Nanobody edits against an ABM domain-containing protein

The target, an ABM domain-containing protein from Alphaproteobacteria: MILIEGTVRIPPANLEKARGVMEQMIRASRAEAGCIDYAYSVDVLDPGLIRVNERWESREALAAHFKTAHMATWRSFFPELGITDRSLRLYEADPEPI

The starting nanobody, numbered sequentially like the target: QVQLVESGGGVVQTGDSLMLSCTVSGHIFNIIEMGWFRQTPRKQREFVAAIIVDDDHTIYGNSVKGRFTVSRDNAKNMVYLRMNSLKPEDTAVYFCAVEQITPETTRGGVIIFYWGQGTQVTVSS

In silico complex, binder last:
């Protein structure tokens, strides 16, 4: 399993403008083969901080995700939306029950 | 960190061809994607083309499909954009972009996306 987690920063004034673009990216990503989970969340204590969480079945599934048109479109919006301070990490991990 | 320098821009006529180059230098670890975007004064930045490093899979924006070709030279860390049958609508600043994974552990890393400074392409009618 591949876990991607981290944060991006967006000016809070741009959140409404970003909503539609983020929704489109999330919906398209969740429909991909091998996507286990894909989510963007606003931090309750910091409205300019978006938490990113993704889970993919395999590196092959993630590689296919990088080949999608919706990924390329999403990246093209970063300058306009003021998305900065991208701090994403990739982990290869096998989840265990607690 | 990583630096991207575009070249090959200029002024051409409708129907002409042009090739853009981007040199990737600095702290290169594991590039996963290389590509091109463009920006006009009146529109948002538009995706043009990308190449995925693991199998050279190529992706094109609808407006350039069939006219533009993206390619790379792994030995030189370069990505190219061959633009054929140019139209006035292709006039834009073209940006090179790269995504890489910088290792932190044997099973994980940091994902970093880089933009170039851009090169102007102008297509006269």
């Amino acid at each position: 399993m591949i876990l991607i987690e981290g944060t991006v920063r967006i000016p809070p004034a741009n959140l409404e403008k970003a909503r539609g673009v983020m929704e489109q990216m999330i919906r398209a990503s969740r429909a991909e083969a091998g996507c286990i989970d894909y989510a963007y969340s606003v931090d309750v204590l910091d409205p300019g901080l978006i938490r990113v969480n993704e889970r993919w079945e395999s590196r092959e599934a993630l590689a296919a995700h990088f080949k999608t048109a919706h990924m390329a479109t999403w990246r093209s919006f970063f300058p306009e939306l003021g998305i900065t301070d991208r701090s994403l990490r990739l982990y290869e991990a096998d989840p265990e029950p607690i | 960190q990583v630096q991207l320098v575009e070249s090959g821009g200029g002024v051409v006529q409708t129907g002409d061809s042009l090739m853009l180059s981007c040199t990737v230098s600095g702290h290169i670890f594991n590039i996963i994607e290389m590509g091109w975007f463009r920006q006009t004064p009146r529109k948002q930045r538009e995706f043009v083309a990308a190449i995925i490093v693991d199998d050279d899979h190529t992706i094109y924006g609808n407006s350039v499909k069939g006219r533009f070709t993206v390619s790379r030279d792994n030995a030189k860390n370069m990505v190219y954009l061959r633009m054929n049958s140019l139209k006035p609508e292709d006039t834009a600043v073209y940006f090179c972009a790269v995504e890489q994974i910088t290792p932190e552990t044997t099973r994980g890393g940091v994902i970093i996306f880089y933009w170039g400074q851009g090169t102007q392409v102008t297509v006269s009618s």

All structures and binding effects here are computed rather than measured, and may be mistaken.

What is I52Q/D55E predicted to do to binding? Decline. In the starting binder's CDR2, Ile52 rests against the target's helical Phe66 and Lys67, and Asp55 forms a salt bridge with that lysine. The variant cannot be placed reliably. Polar glutamine may suit the aromatic ring poorly, or the longer glutamate may misplace the charge.

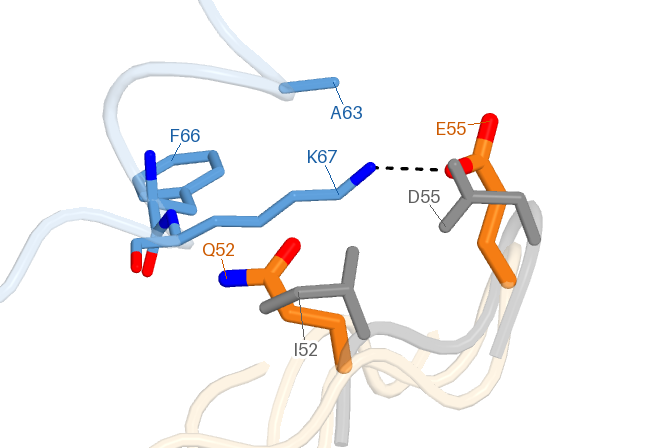
I52Q/D55E near Ala63, Phe66 and Lys67, with old side chains gray, new ones orange and target residues blue. Throughout, dashed lines are the polar contacts of just the one model drawn; the text follows the consensus of the predictions, so the two can differ.

True or false: D54E/E104Q/G109L binds less tightly than the current lead? True, according to the prediction. Binder Asp54 only grazes the target, but in CDR3, Glu104 pairs with target Arg89 and Gly109 hydrogen-bonds backbone to backbone with target Leu90. No dependable pose emerges. Glutamine gives up the charge, and leucine may crowd the backbone pairing.

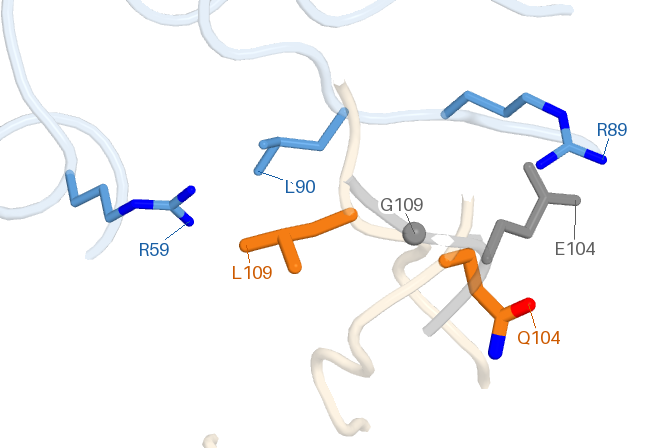
G109L and E104Q near the target's Arg59, Arg89 and Leu90.

Is E33W/T58L/I111L a stronger binder, a weaker binder or unchanged? A much stronger binder, as modelled, and it becomes the current lead. In CDR1, Trp33 lies against target Arg75, replacing a salt bridge. In CDR3, Leu111 keeps the backbone bond to target Leu88 and the contact with Ile4, while its packing shifts from Leu90 to Leu88. Binder position 58 makes no lasting contact either way, and framework Trp115 now meets target Pro79. Better nonpolar fit may explain the gain, though no edit is isolated.

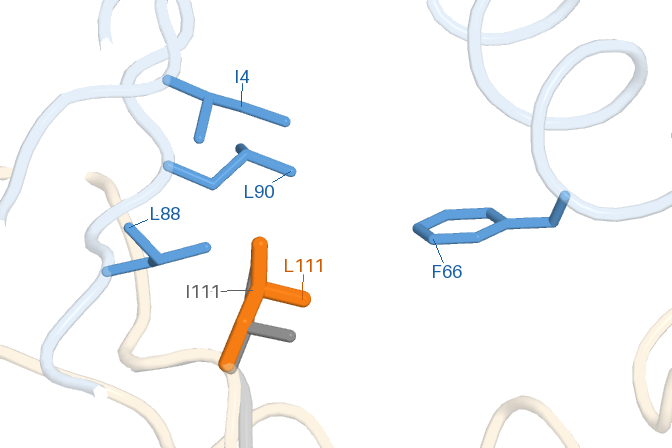
I111L among the target's Ile4, Phe66, Leu88 and Leu90.

Would you keep G108E/G109D/F113L or drop it? Drop it; predicted binding suffers badly, and the pose is uncertain. The binder's glycines lie along the target strand at Leu90 and Tyr91, where adjacent acids may disturb backbone pairing. Leucine also removes the ring that binder Phe113 sets against target Arg75 and Phe78.

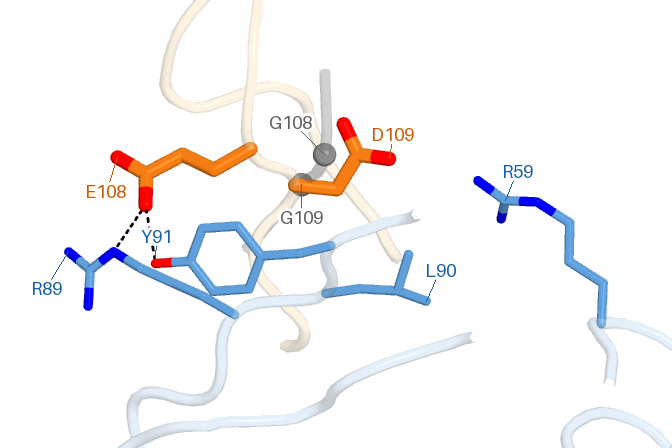
G108E and G109D near the target's Arg59, Arg89, Leu90 and Tyr91.

What would you expect H57Q/G108T to do to binding? Probably weaken it. Binder Gln57 still leans on target Lys67, as histidine did, and adds a hydrogen bond to it. Binder Thr108 packs against target Tyr91, which glycine hardly reached. These apparent gains do not explain the decline.

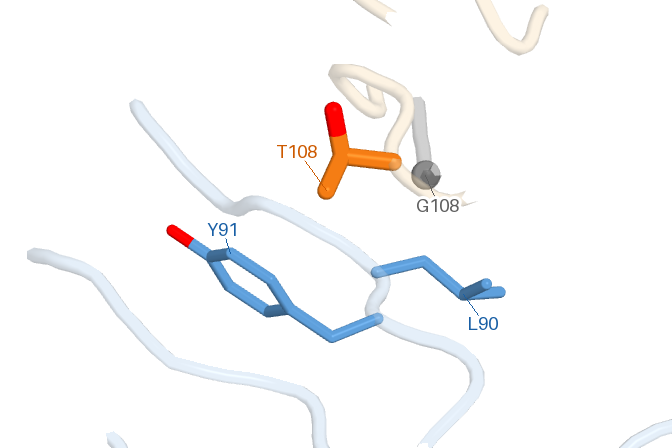
G108T beside the target's Leu90 and Tyr91.

Which word describes the predicted effect of W33K/L111I? Decline, and a steep one, with no trustworthy pose. Lysine puts a positive charge where binder Trp33 met target Arg75, which may repel it. Position 111 also returns to its starting isoleucine, whose branch near the backbone may fit less well by target Ile4 and Leu88.

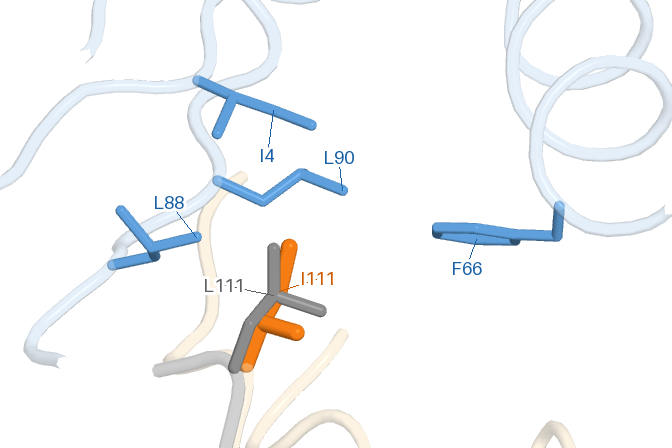
L111I near the target's Ile4, Phe66, Leu88 and Leu90.

True or false: I59W/I112Y loosens binding relative to the current lead? True, in the model. Binder Ile59 sits against target Lys67, whereas tryptophan reaches Thr68 and Ala69 instead. Binder Tyr112 loses isoleucine's faint touch on target Arg86. The new packing may be a poor trade for the lysine contact.

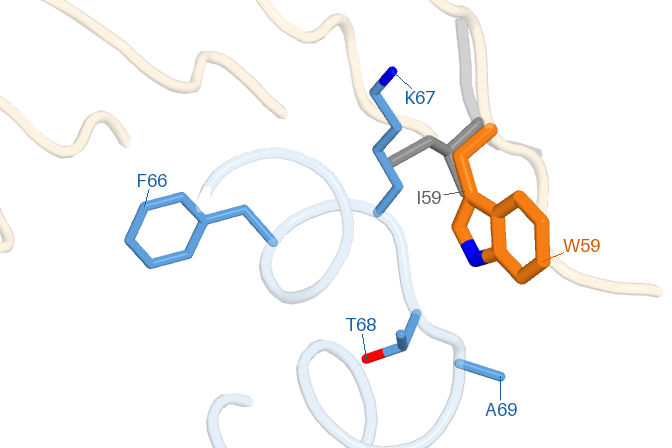
I59W beside the target's Phe66, Lys67, Thr68 and Ala69.

Where does P103R/G108S belong: stronger, weaker or no change? Stronger, by prediction, so it takes over as the current lead. Binder Ser108 now packs against target Tyr91, while position 103 has no steady contact before or after. Elsewhere, binder Arg107 gains a hydrogen bond to the backbone of target Glu92, and Trp33 eases off target Arg75. A closer fit along the strand may be responsible.

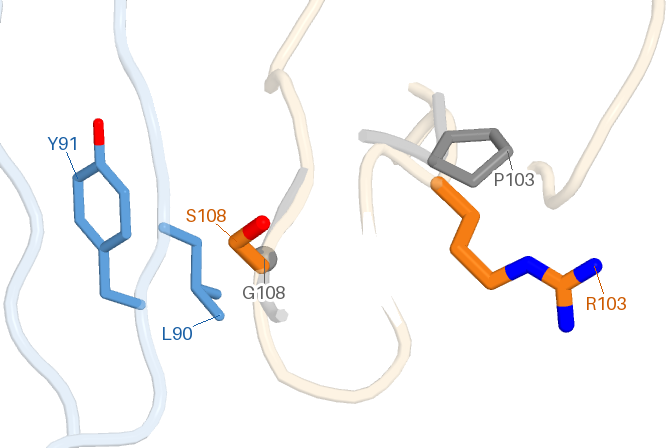
G108S and P103R, with the target's Leu90 and Tyr91.

Keep or drop T106P/S108T? Keep it; computed binding improves, making this the current lead. Binder Thr108 preserves serine's contact with target Tyr91. Pro106 brushes target Glu92, as threonine did, and also Arg59. Binder Glu104 and Leu111 lose packing against target Arg89 and Leu88, respectively. The contacts offer little explanation, though proline may stiffen CDR3 helpfully.

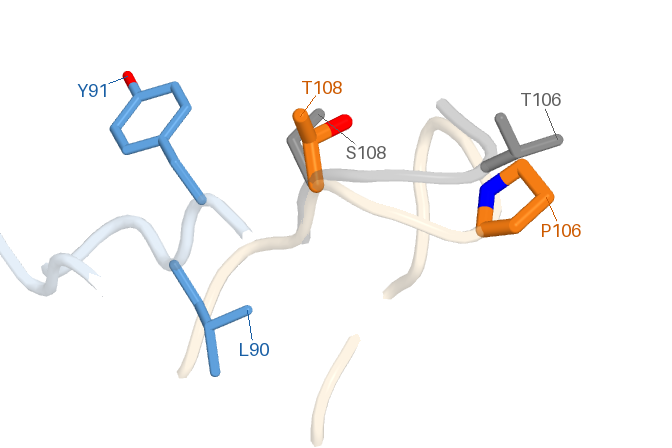
S108T and T106P, with the target's Leu90 and Tyr91.

What is I59W/I101P/P106E likely to do to binding? Probably weaken it greatly, and the binder adopts a different pose. Its Trp59 again leaves target Lys67 for Thr68 and Ala69. Pro101 loses isoleucine's hold on target Leu90, and Glu106 loses proline's light contacts. Moving a proline within CDR3 may reshape the loop.

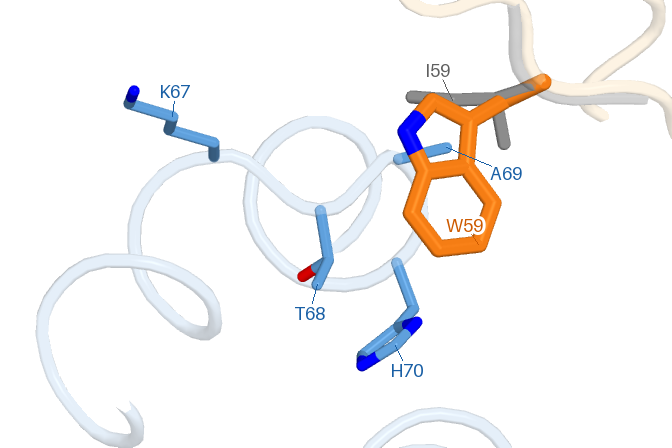
I59W near the target's Lys67, Thr68, Ala69 and His70, with the old binder laid onto the new pose.

What is the modelled consequence of H57F/P106I/G109A? Decline, by a wide margin. Binder Phe57 still meets target Lys67, and Ala109 retains the backbone bond to target Leu90, but Ile106 makes no stable contact. Binder Arg107 loses its packing and a hydrogen bond at target Glu92, and Ile101 leaves target Leu90. New packing by binder Glu104 and Leu111 apparently cannot compensate, which suggests the loop's shape matters.

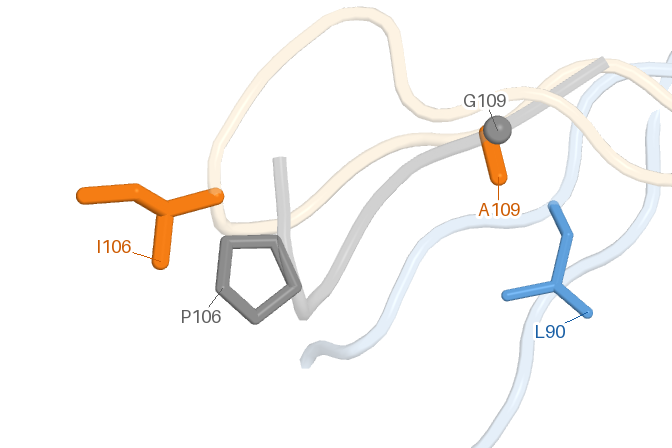
G109A and P106I, with the target's Leu90.

True or false: I101L/I112V binds less tightly than the current lead? False; predicted binding is roughly equal, and the lead stays. Binder Leu101 covers target Leu90 as isoleucine did, and Val112 gives up only a glancing contact with target Arg86. Both sites seem to tolerate these similar aliphatic side chains.

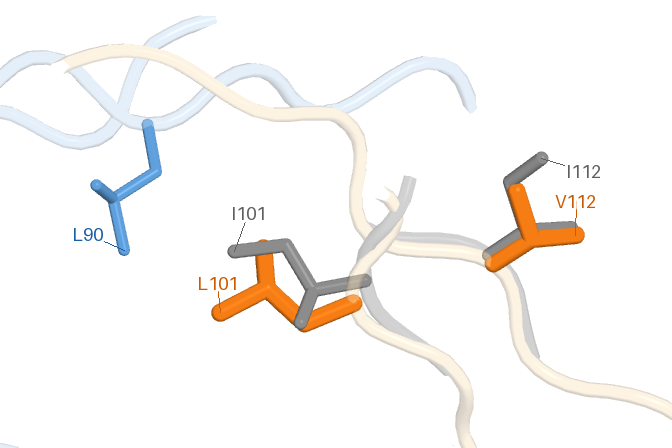
I101L and I112V, with the target's Leu90.

Which bin fits T108S/V110E: stronger, weaker or no change? No real change is predicted, so neither edit is carried forward. Binder Ser108 maintains the contact with target Tyr91. Val110 lay against target Arg89, whereas glutamate only skims Ser87, Leu88 and Arg89, forming no salt bridge despite its complementary charge.

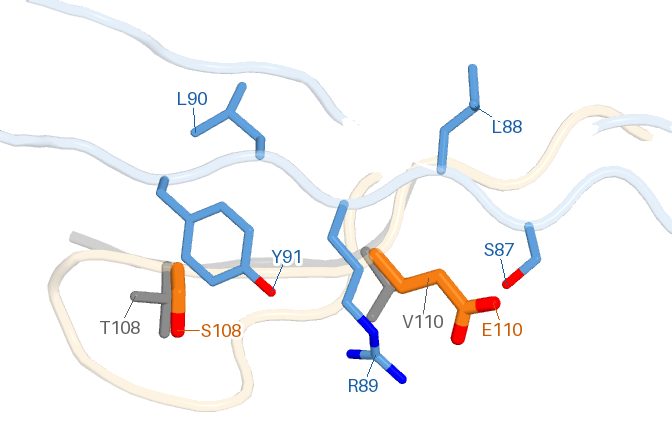
T108S and V110E along the target's Ser87, Leu88, Arg89, Leu90 and Tyr91.

Would you keep I32A/W33M? Drop it; modelled binding suffers heavily. In CDR1, Ala32 loses isoleucine's contact with target Phe66, although Met33 packs on target Arg75, which tryptophan now only grazed. Binder Leu111 shifts from target Ile4 to Leu88 and Leu90, and framework Gln44 reaches target Glu80. Lost nonpolar bulk near Phe66 is a plausible cause.

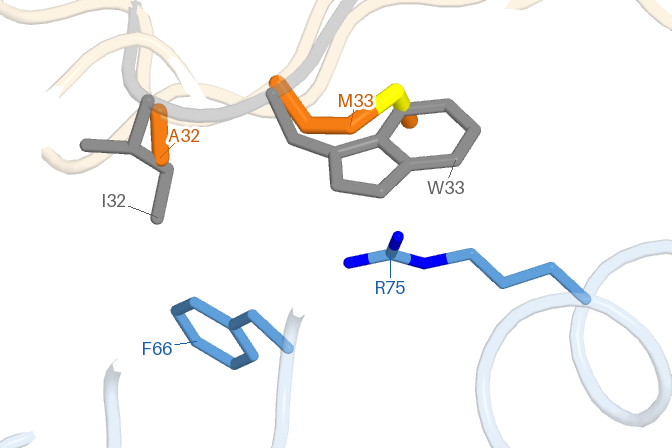
W33M and I32A beside the target's Phe66 and Arg75.

What would you expect from D55E/F113N? Probably much weaker binding, with no convincing pose. Glutamate again lengthens the binder's salt-bridge partner for target Lys67. Small, polar asparagine replaces the Phe113 ring, whose broad face probably suits target Arg75 better. Either edit could contribute.

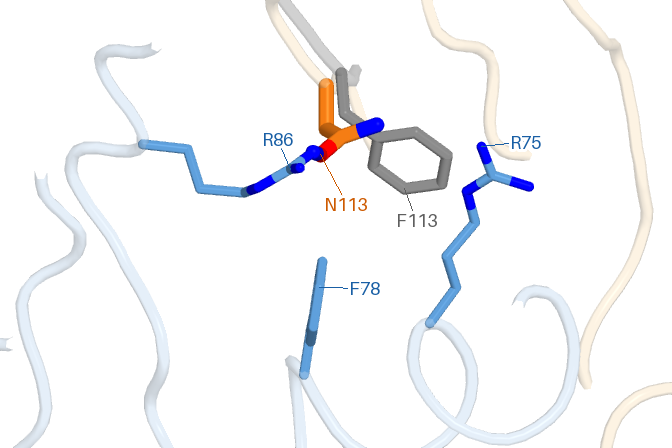
F113N near the target's Arg75, Phe78 and Arg86.

Which word sums up the prediction for W33L/L111I? Decline, again a large one. Binder Leu33 skims target Arg75 but loses tryptophan's light touch on Phe66. Ile111 retains leucine's contacts with target Ile4 and Leu88. Binder Ile101 slips off target Leu90, while Asp54 gains a salt bridge to target Lys67. These modest shifts hardly explain so large a loss.

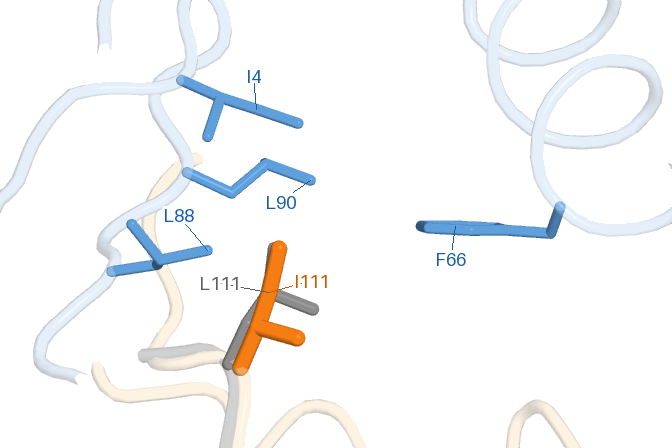
L111I with the target's Ile4, Phe66, Leu88 and Leu90.

True or false: I52T/G109P/F113T binds less tightly than the current lead? True; it is predicted to bind far less tightly and has no reliable pose. The threonines shrink the binder's nonpolar surfaces facing target Phe66, Lys67 and Arg75. Proline lacks a backbone amide hydrogen, so it may disrupt the pairing of position 109 with target Leu90.

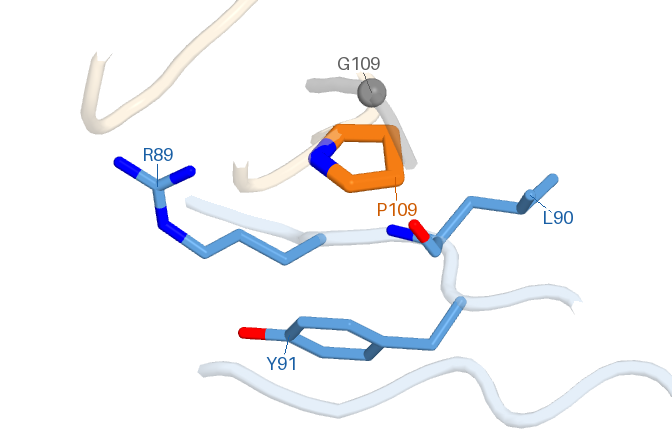
G109P near the target's Arg89, Leu90 and Tyr91, with the variant laid onto the earlier design's pose.

The best design overall comes from round nine and carries E33W/T58L/P103R/T106P/G108T/I111L. It is predicted to bind far better than the start, with a confidently modelled interface.

Its sequence is: QVQLVESGGGVVQTGDSLMLSCTVSGHIFNIIWMGWFRQTPRKQREFVAAIIVDDDHLIYGNSVKGRFTVSRDNAKNMVYLRMNSLKPEDTAVYFCAVEQITRETPRTGVLIFYWGQGTQVTVSS

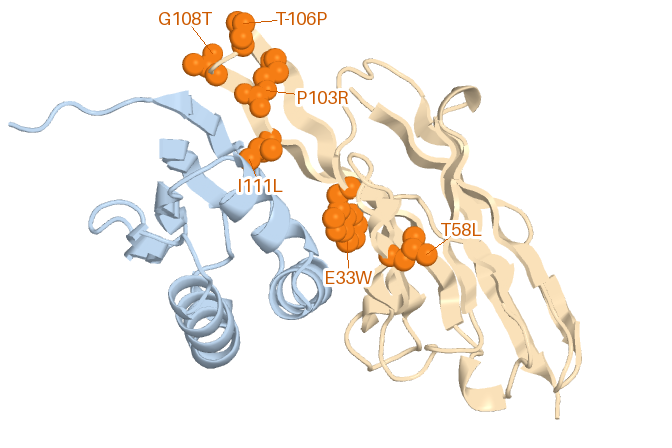
The final complex, with the target pale blue, the binder pale orange and side chains that differ from the start as orange spheres.

What does this target want from a binder? The predictions favor a CDR3 that pairs with the target strand from Leu88 to Glu92 through the backbones of Arg107, Gly109 and Leu111. Around that pairing, they favor binder Pro106, serine or threonine at 108 against target Tyr91, and isoleucine or leucine at 101 against target Leu90. In the final model, binder Glu99 forms salt bridges with target Arg75 and Arg86, Arg103 with Glu92, Glu104 with Arg89, and Arg107 with Asp94.

On the target's helices, the predictions favor binder Ile32 and Ile52 against Phe66, Asp55, His57 and Ile59 around Lys67, and Phe113 against Arg75. Framework Phe37, Gln44, Arg45, Phe47 and Trp115 cover the target between Ala72 and Pro79. Binder Trp33 with Leu111 is also favored, although the tryptophan's final contacts are light.

The predictions argue against replacing binder Gly109, Trp33 or Phe113, shrinking Ile32, making position 52 polar, lengthening Asp55 or putting tryptophan at 59. Every round combines edits, so these preferences remain inferences.